Interviewer: An arginine stands out beside the hydrophobic side chains of this site on the target, a PAAR motif family protein from Pseudomonas.

The target sequence is: MTRNDQPAKPEAIYRLATQGSRTRKGGVIRQASAPLTIMLDDGQIVRVAQTGDDAEYPDGSRAHIISGAGTQGQLQEQAVALVGSALSNGDEIIDTPQNTALISKRQGVPMADDFLTSVG

The starting binder is: RRRYYQLRSVRLFPNPAHPDGWILELQPVDDPKPGYVFIDDSEEGAREFLAFARENFDVEEEEQ

In silico complex, binder last:
């Protein structure tokens, strides 16, 4: 069998959530806490979200992010939030406005045991 | 619509507009315009994020 020397494509990608990330049930991350901001293609600058940050809903309610990158992606002992992160109300982050910061799942390489597991 | 960029390289340098800040420059393989992440943290925190990016972003290969 001939080996393909092309770089392997990742099995999955998980983009970092930020201000402006949206949830399945209509929430939006309005304030985010990581010490990182990302310039979007239109020049807007958005801050990266971490576990513990809130989604705000149109009815005025809030839920907080309860899962993220875990030890796969910690900065200063705080895990970054991702597309796929769960919220305390059972919701899930489903989109983010930025396209470059991400975590790659390599084929055949398991993620950290705490990746996208709820922290409480 | 593109969900992510594959990167040729990532590079870290001090933010000239904020002496205590850092910039991670993200060079896509398919786009001459780089992306930027602004890091408002110590040099140690910025280098931690550089290592995070090299481990986790879809980066082909580039030293520095």
């Amino acid at each position: 069998m001939t080996r393909n020397d092309q770089p392997a494509k990742p099995e999955a990608i998980y983009r970092l959530a930020t201000q402006g990330s949206r949830t399945r049930k209509g929430g939006v991350i309005r304030q985010a806490s990581a010490p990182l901001t990302i310039m979007l293609d239109d020049g807007q600058i958005v801050r990266v979200a971490q576990t513990g940050d809130d989604a705000e809903y149109p009815d005025g309610s809030r839920a907080h992010i309860i899962s993220g990158a875990g030890t796969q992606g910690q900065l200063q002992e705080q895990a970054v939030a991702l597309v796929g992160s769960a919220l305390s109300n059972g919701d899930e982050i489903i989109d983010t406005p930025q396209n470059t910061a991400l975590i790659s799942k390599r084929q055949g390489v398991p993620m950290a045991d705490d990746f996208l597991t709820s922290v409480g | 619509r593109r969900r992510y960029y594959q990167l040729r390289s990532v590079r870290l340098f001090p933010n000239p507009a904020h002496p205590d800040g850092w910039i991670l420059e993200l060079q896509p393989v398919d786009d001459p315009k780089p992306g930027y992440v602004f890091i408002d943290d110590s040099e140690e925190g910025a280098r931690e994020f550089l290592a995070f990016a090299r481990e986790n972003f879809d980066v082909e290969e580039e030293e520095q």

How do they meet?

Designer: Every structure and outcome here is a prediction, not a measurement. That arginine, target Arg47, forms a salt bridge with binder Asp40. Beside it, the binder's third strand pairs with the target backbone at Thr37 and Met39. The binder's helix lays Phe49 against target Leu36 and Leu75, and Phe52 against target Leu16, Gly73 and Ile103.

Interviewer: What does the binder mutation Asp40Ile do?

Designer: It is predicted to bind far more weakly. Besides the salt bridge, Asp40 rests against target Pro35 and makes a backbone hydrogen bond with it. Isoleucine cannot pair with arginine's charge, a plausible cause, but the variant's placement is too uncertain to describe new contacts.

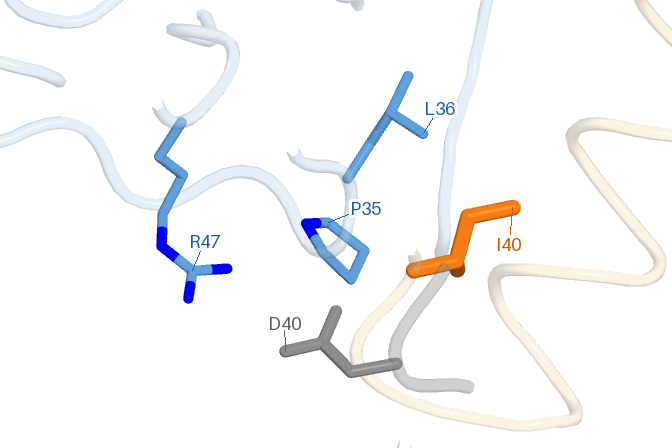
Asp40Ile, with the old side chain in gray, the new one in orange, and target Pro35, Leu36 and Arg47 in blue. Throughout, dashed lines are the polar contacts of just the one model drawn; only those that persist from model to model count as bonds in the text.

Interviewer: And Asp40Ser?

Designer: This is also expected to hurt badly. Serine keeps the backbone bond to target Pro35 and adds a side-chain hydrogen bond to its backbone, but loses the packing there and the bridge to Arg47. Polarity alone seems insufficient, and the starting design remains the current lead.

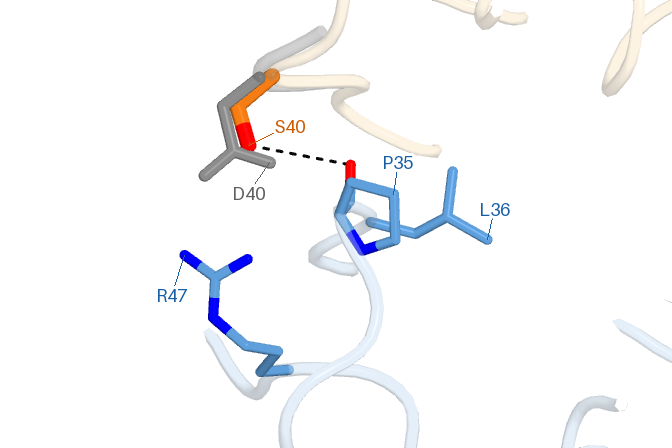
Asp40Ser beside target Pro35, Leu36 and Arg47.

Interviewer: What about Glu55Asp, in the helix?

Designer: The variant is predicted to bind more tightly and becomes the current lead. The backbone of Glu55 hydrogen-bonds to target Arg106, whereas the shorter Asp55 has no lasting contact with the target. The contacts do not explain the gain.

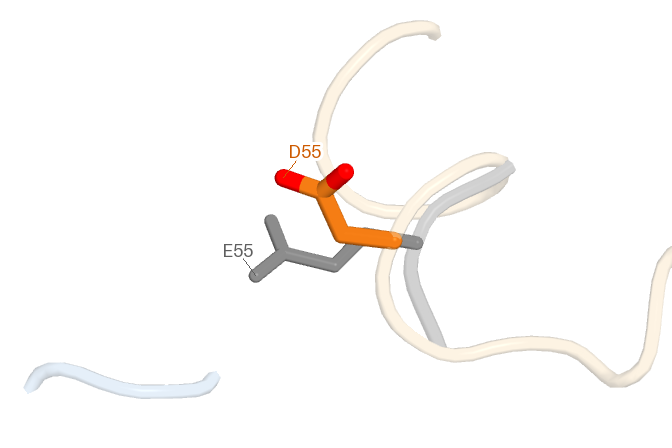
Glu55Asp, with no target residue near enough to draw.

Interviewer: How does Glu48Arg fare?

Designer: It is expected to help, and is carried forward. In the current lead, Glu48 has no stable hold on the target, while arginine reaches from the helix to the backbone of target Leu75. A long hydrogen-bond donor may suit that spot, even though bonds from binder Asp41 to target Gln76 and binder Asn56 to target Gln72 are lost.

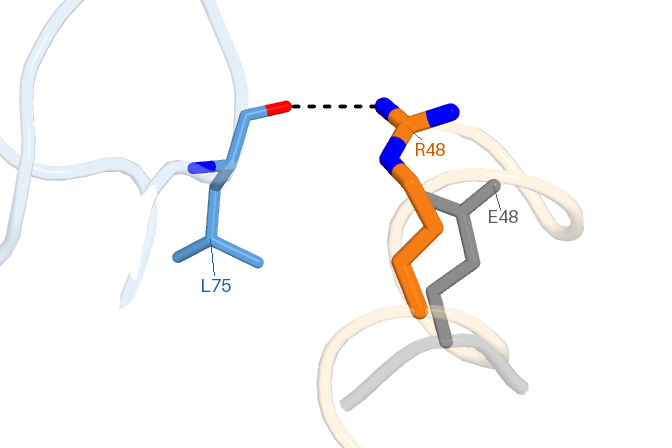
Glu48Arg beside target Leu75.

Interviewer: What happens with Asn56Leu?

Designer: Predicted binding is about the same, so asparagine stays. At this end of the helix, both residues touch target Ile103 and share a backbone hydrogen bond with Ser104, which needs no particular side chain. Leucine also leans on target Gln72, without evident benefit.

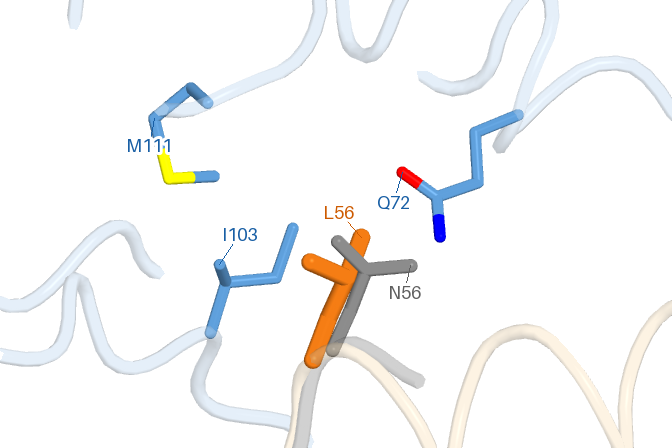
Asn56Leu with target Gln72, Ile103 and Met111.

Interviewer: And Phe52Met?

Designer: Little change is expected, and the current lead stands. The phenylalanine ring covers target Ala69, Gln72, Gly73 and Ile103, while methionine keeps only Gly73. Its flexible, hydrophobic chain may be an adequate substitute despite the narrower contact.

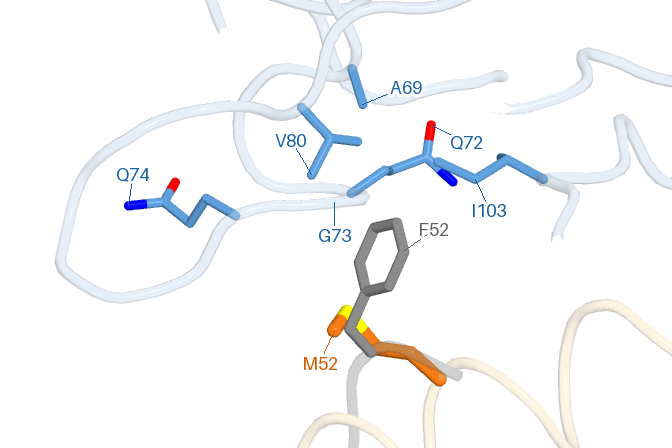
Phe52Met with nearby target residues, including Ala69, Gln72, Gly73 and Ile103.

Interviewer: What does Arg48Tyr do?

Designer: It is predicted to bind more weakly, so arginine is retained. Tyrosine lies against target Leu75 instead of bonding to its backbone, and binder Phe52 loses touch with target Ala69 and Gln72. The ring seems a poor trade for that bond and may disturb its neighbour.

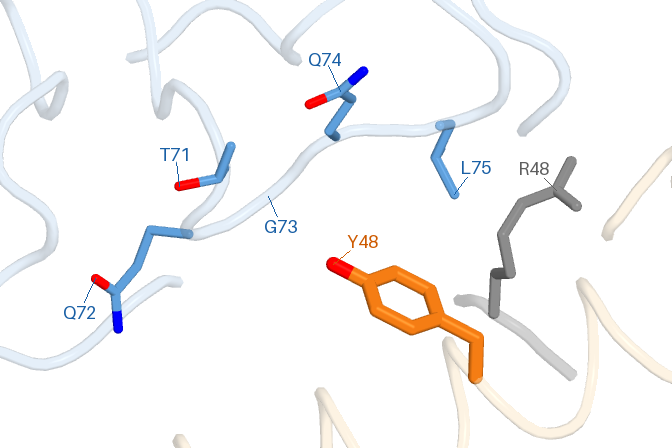
Arg48Tyr beside the target loop from Thr71 to Leu75.

Interviewer: What about Asp58Met, in the loop after the helix?

Designer: That mutation is expected to hurt and is dropped. Aspartate only grazes target Ser104 and Arg106, whereas methionine settles against both and against Pro10. Losing a negative charge near target Arg106 might outweigh the added packing, though there is no salt bridge to confirm it.

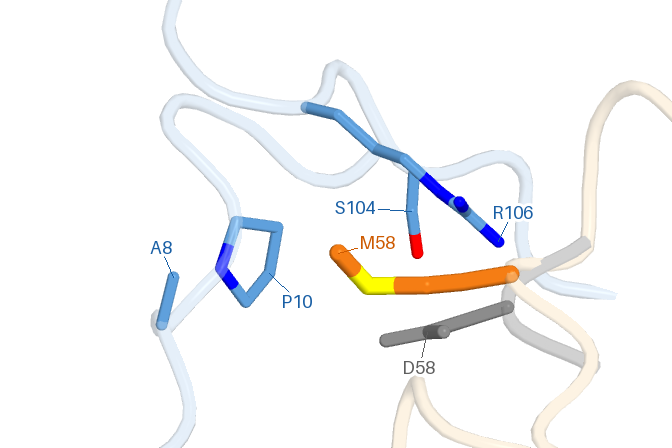
Asp58Met with target Ala8, Pro10, Ser104 and Arg106.

Interviewer: And Gln27Glu, on the second strand?

Designer: Much weaker binding is predicted, so glutamine stays. Neither residue keeps a contact with the target. The mutation adds a negative charge with little change in shape, but the contacts leave the effect unexplained.

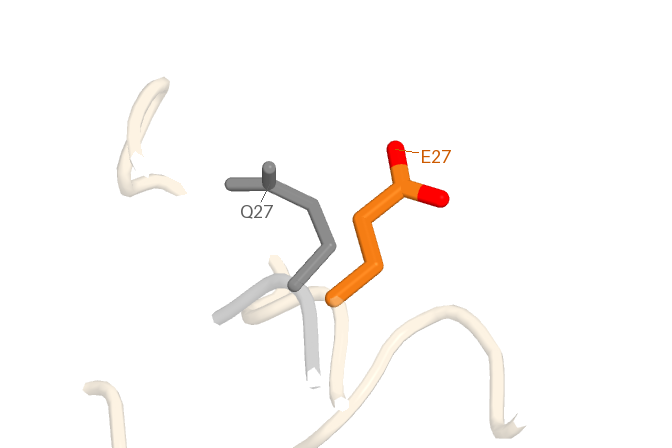
Gln27Glu, with no target residue close enough to show.

Interviewer: How does Tyr4Phe turn out?

Designer: It is predicted to bind more tightly and joins the current lead. Just before the mutation, this loop tyrosine only brushes target Leu102; phenylalanine sits against target Thr100. Removing the hydroxyl may let the ring settle without burying a polar group. Binder Asn56 also regains its hydrogen bond to target Gln72.

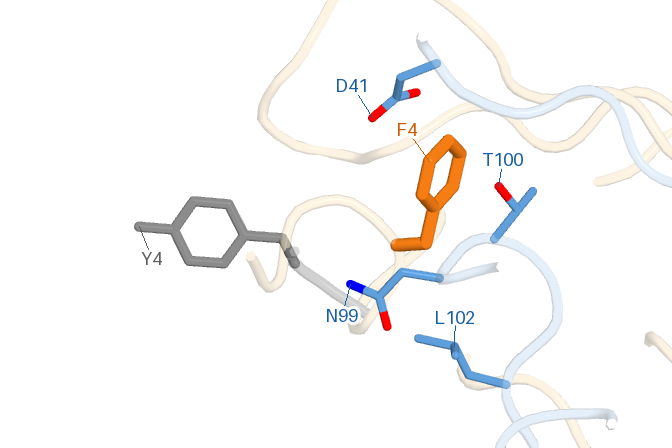
Tyr4Phe, with the old binder overlaid on the new pose, near target Asp41, Asn99, Thr100 and Leu102.

Interviewer: What about Asp40Val?

Designer: It is expected to hurt severely and is not kept. Aspartate now bonds to the backbone of target Leu36 as well as engaging Pro35 and Arg47, while the valine variant has no reliable bound arrangement. Like isoleucine and serine, valine lacks the negative charge, which points to the salt bridge as the important feature.

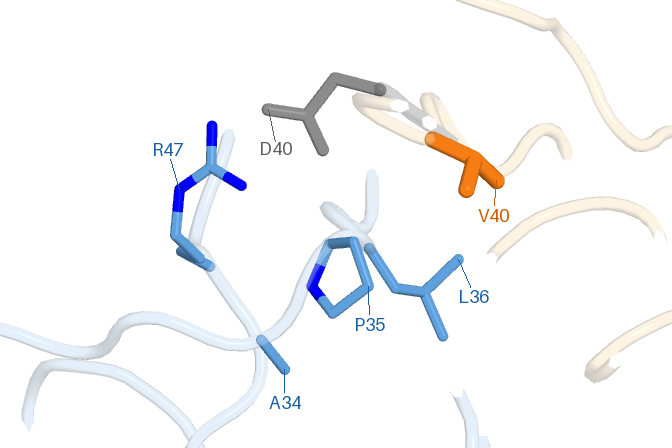
Asp40Val with target Ala34, Pro35, Leu36 and Arg47.

Interviewer: What happens with Phe52Ile?

Designer: This variant is predicted to bind far more weakly, so the ring stays. Isoleucine gives up the packing on target Ala69, Gly73 and Ile103 and merely skims Gln72. Since methionine is tolerated, shape probably matters: isoleucine is shorter and branches next to the helix backbone.

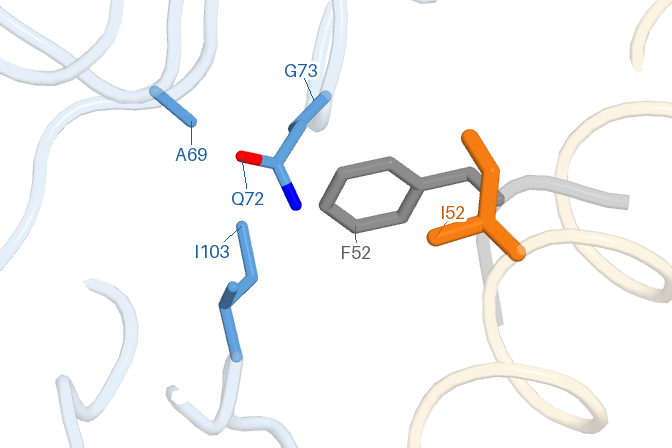
Phe52Ile with target Ala69, Gln72, Gly73 and Ile103.

Interviewer: And Gln6Arg?

Designer: It makes no clear difference to predicted binding and is left out. Glutamine in this binder loop hardly reaches target Pro7. The longer arginine rests against it, but that contact apparently adds little.

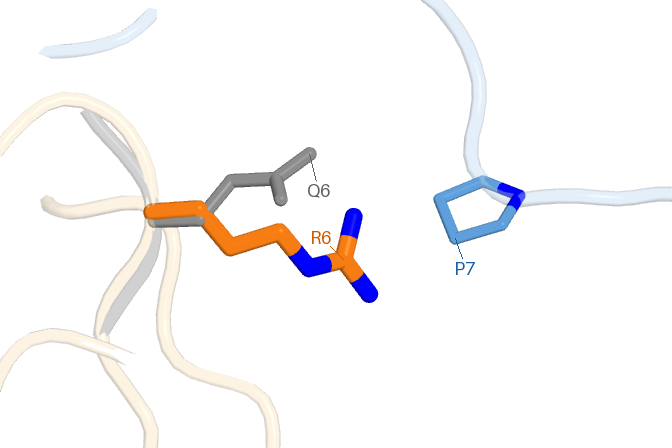
Gln6Arg beside target Pro7.

Interviewer: What does Asp55Ala do?

Designer: Binding is expected to stay about level, and aspartate remains. It makes only glancing contact with target Gln72 and Arg106, as alanine does with Arg106. The earlier gain at this position therefore seems not to require a negative charge.

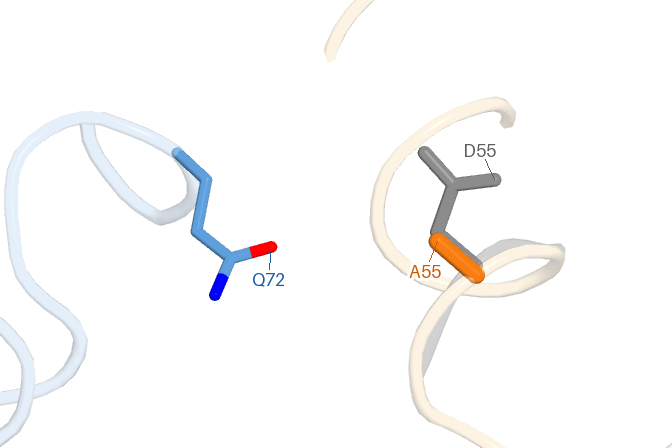
Asp55Ala beside target Gln72.

Interviewer: How about Ile39Ala, on the third strand?

Designer: It is predicted to bind much more weakly and is discarded. Isoleucine presses against target Leu36, while alanine scarcely meets Leu36 or Pro35. Neighbouring binder Asp40 also loses its packing on target Pro35. A methyl group is probably too small to fill this hydrophobic junction.

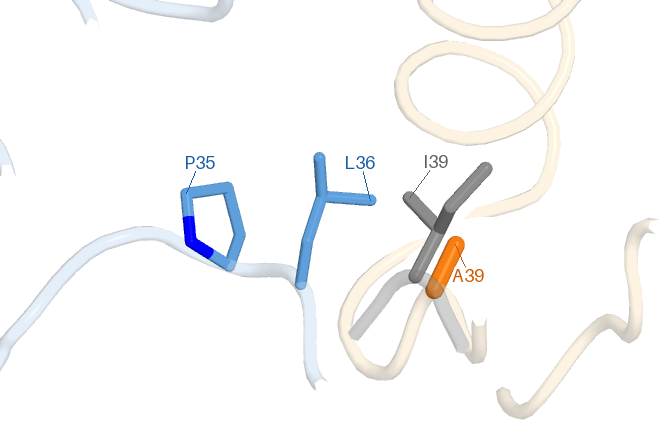
Ile39Ala with target Pro35 and Leu36.

Interviewer: And Gly35Val, on the same strand?

Designer: That is expected to hurt greatly, so glycine stays. Valine turns a faint touch on target Thr100 into fuller packing, but the salt bridge from binder Arg3 to target Asp41 disappears. The strand may need glycine's small size or backbone freedom here.

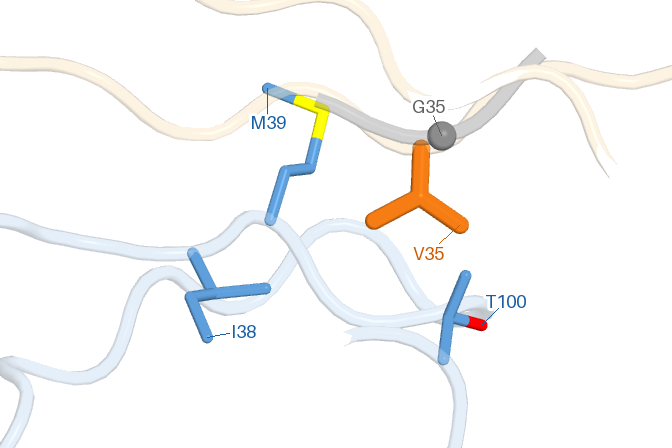
Gly35Val with target Ile38, Met39 and Thr100.

Interviewer: What comes of Phe52Gln?

Designer: Weaker binding is predicted, and the current lead is unchanged. Glutamine still touches target Gln72 and hydrogen-bonds to the backbones of Gly73 and Gln74, but leaves Ala69 and Ile103. Binder Phe57 also loses target Ala101 and Ile103. The new polar bonds apparently do not repay the lost hydrophobic cover.

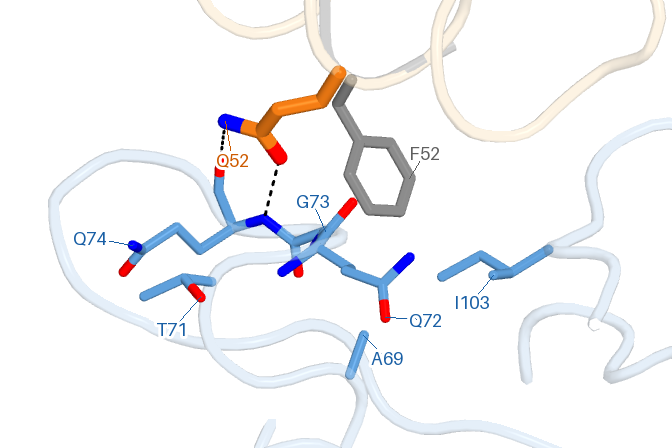
Phe52Gln with nearby target residues, including Ala69, Gln72, Gly73, Gln74 and Ile103.

Interviewer: What about Tyr36Gln?

Designer: It is predicted to bind more weakly, so tyrosine is kept. Tyr36 pairs backbone to backbone with target Met39. Glutamine loses that bond and only brushes target Thr37, Ile38, Met39 and Thr100. Tyrosine favors strand conformations, so it may help hold the backbone in position.

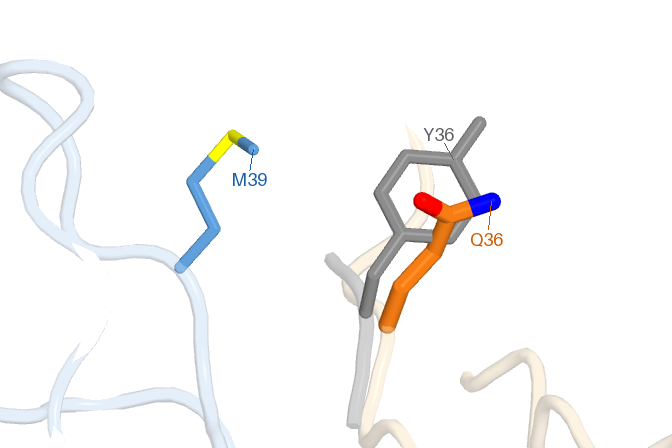
Tyr36Gln beside target Met39.

Interviewer: Which design is best overall?

Designer: The one carrying Tyr4Phe + Glu48Arg + Glu55Asp. It is predicted to bind far more tightly than the start, with a confidently modelled interface.

Its sequence is: RRRFYQLRSVRLFPNPAHPDGWILELQPVDDPKPGYVFIDDSEEGARRFLAFARDNFDVEEEEQ

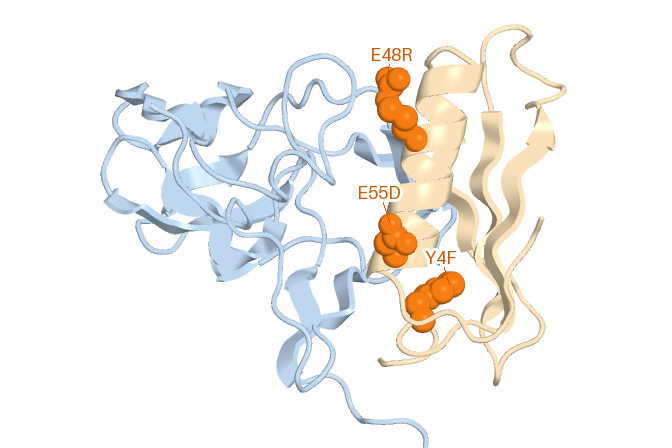
The whole final complex, with the target in pale blue, the binder in pale orange, and side chains that differ from the start as orange spheres.

Interviewer: So what does this target want from a binder?

Designer: The predictions favor a binder strand paired along target Pro35 to Met39, followed by Asp40 to meet the charge of target Arg47. On that strand they favor a tiny Gly35, an aromatic Tyr36, and a bulky hydrophobic Ile39 against target Leu36.

On the helix, they favor a hydrophobic side chain with reach at position 52, either phenylalanine or methionine, near target Gly73. Arginine is preferred at 48, although its bond to target Leu75 does not persist in the final model, and a short residue serves at 55. In the binder's opening loop, phenylalanine at 4 suits target Thr100.

They argue against removing the charge at binder position 40, shrinking 39, enlarging 35, or placing isoleucine or glutamine at 52. Glutamate at 27, glutamine at 36, tyrosine at 48 and methionine at 58 are also disfavored. Extra packing alone, as at 6 and 56, brings no predicted gain.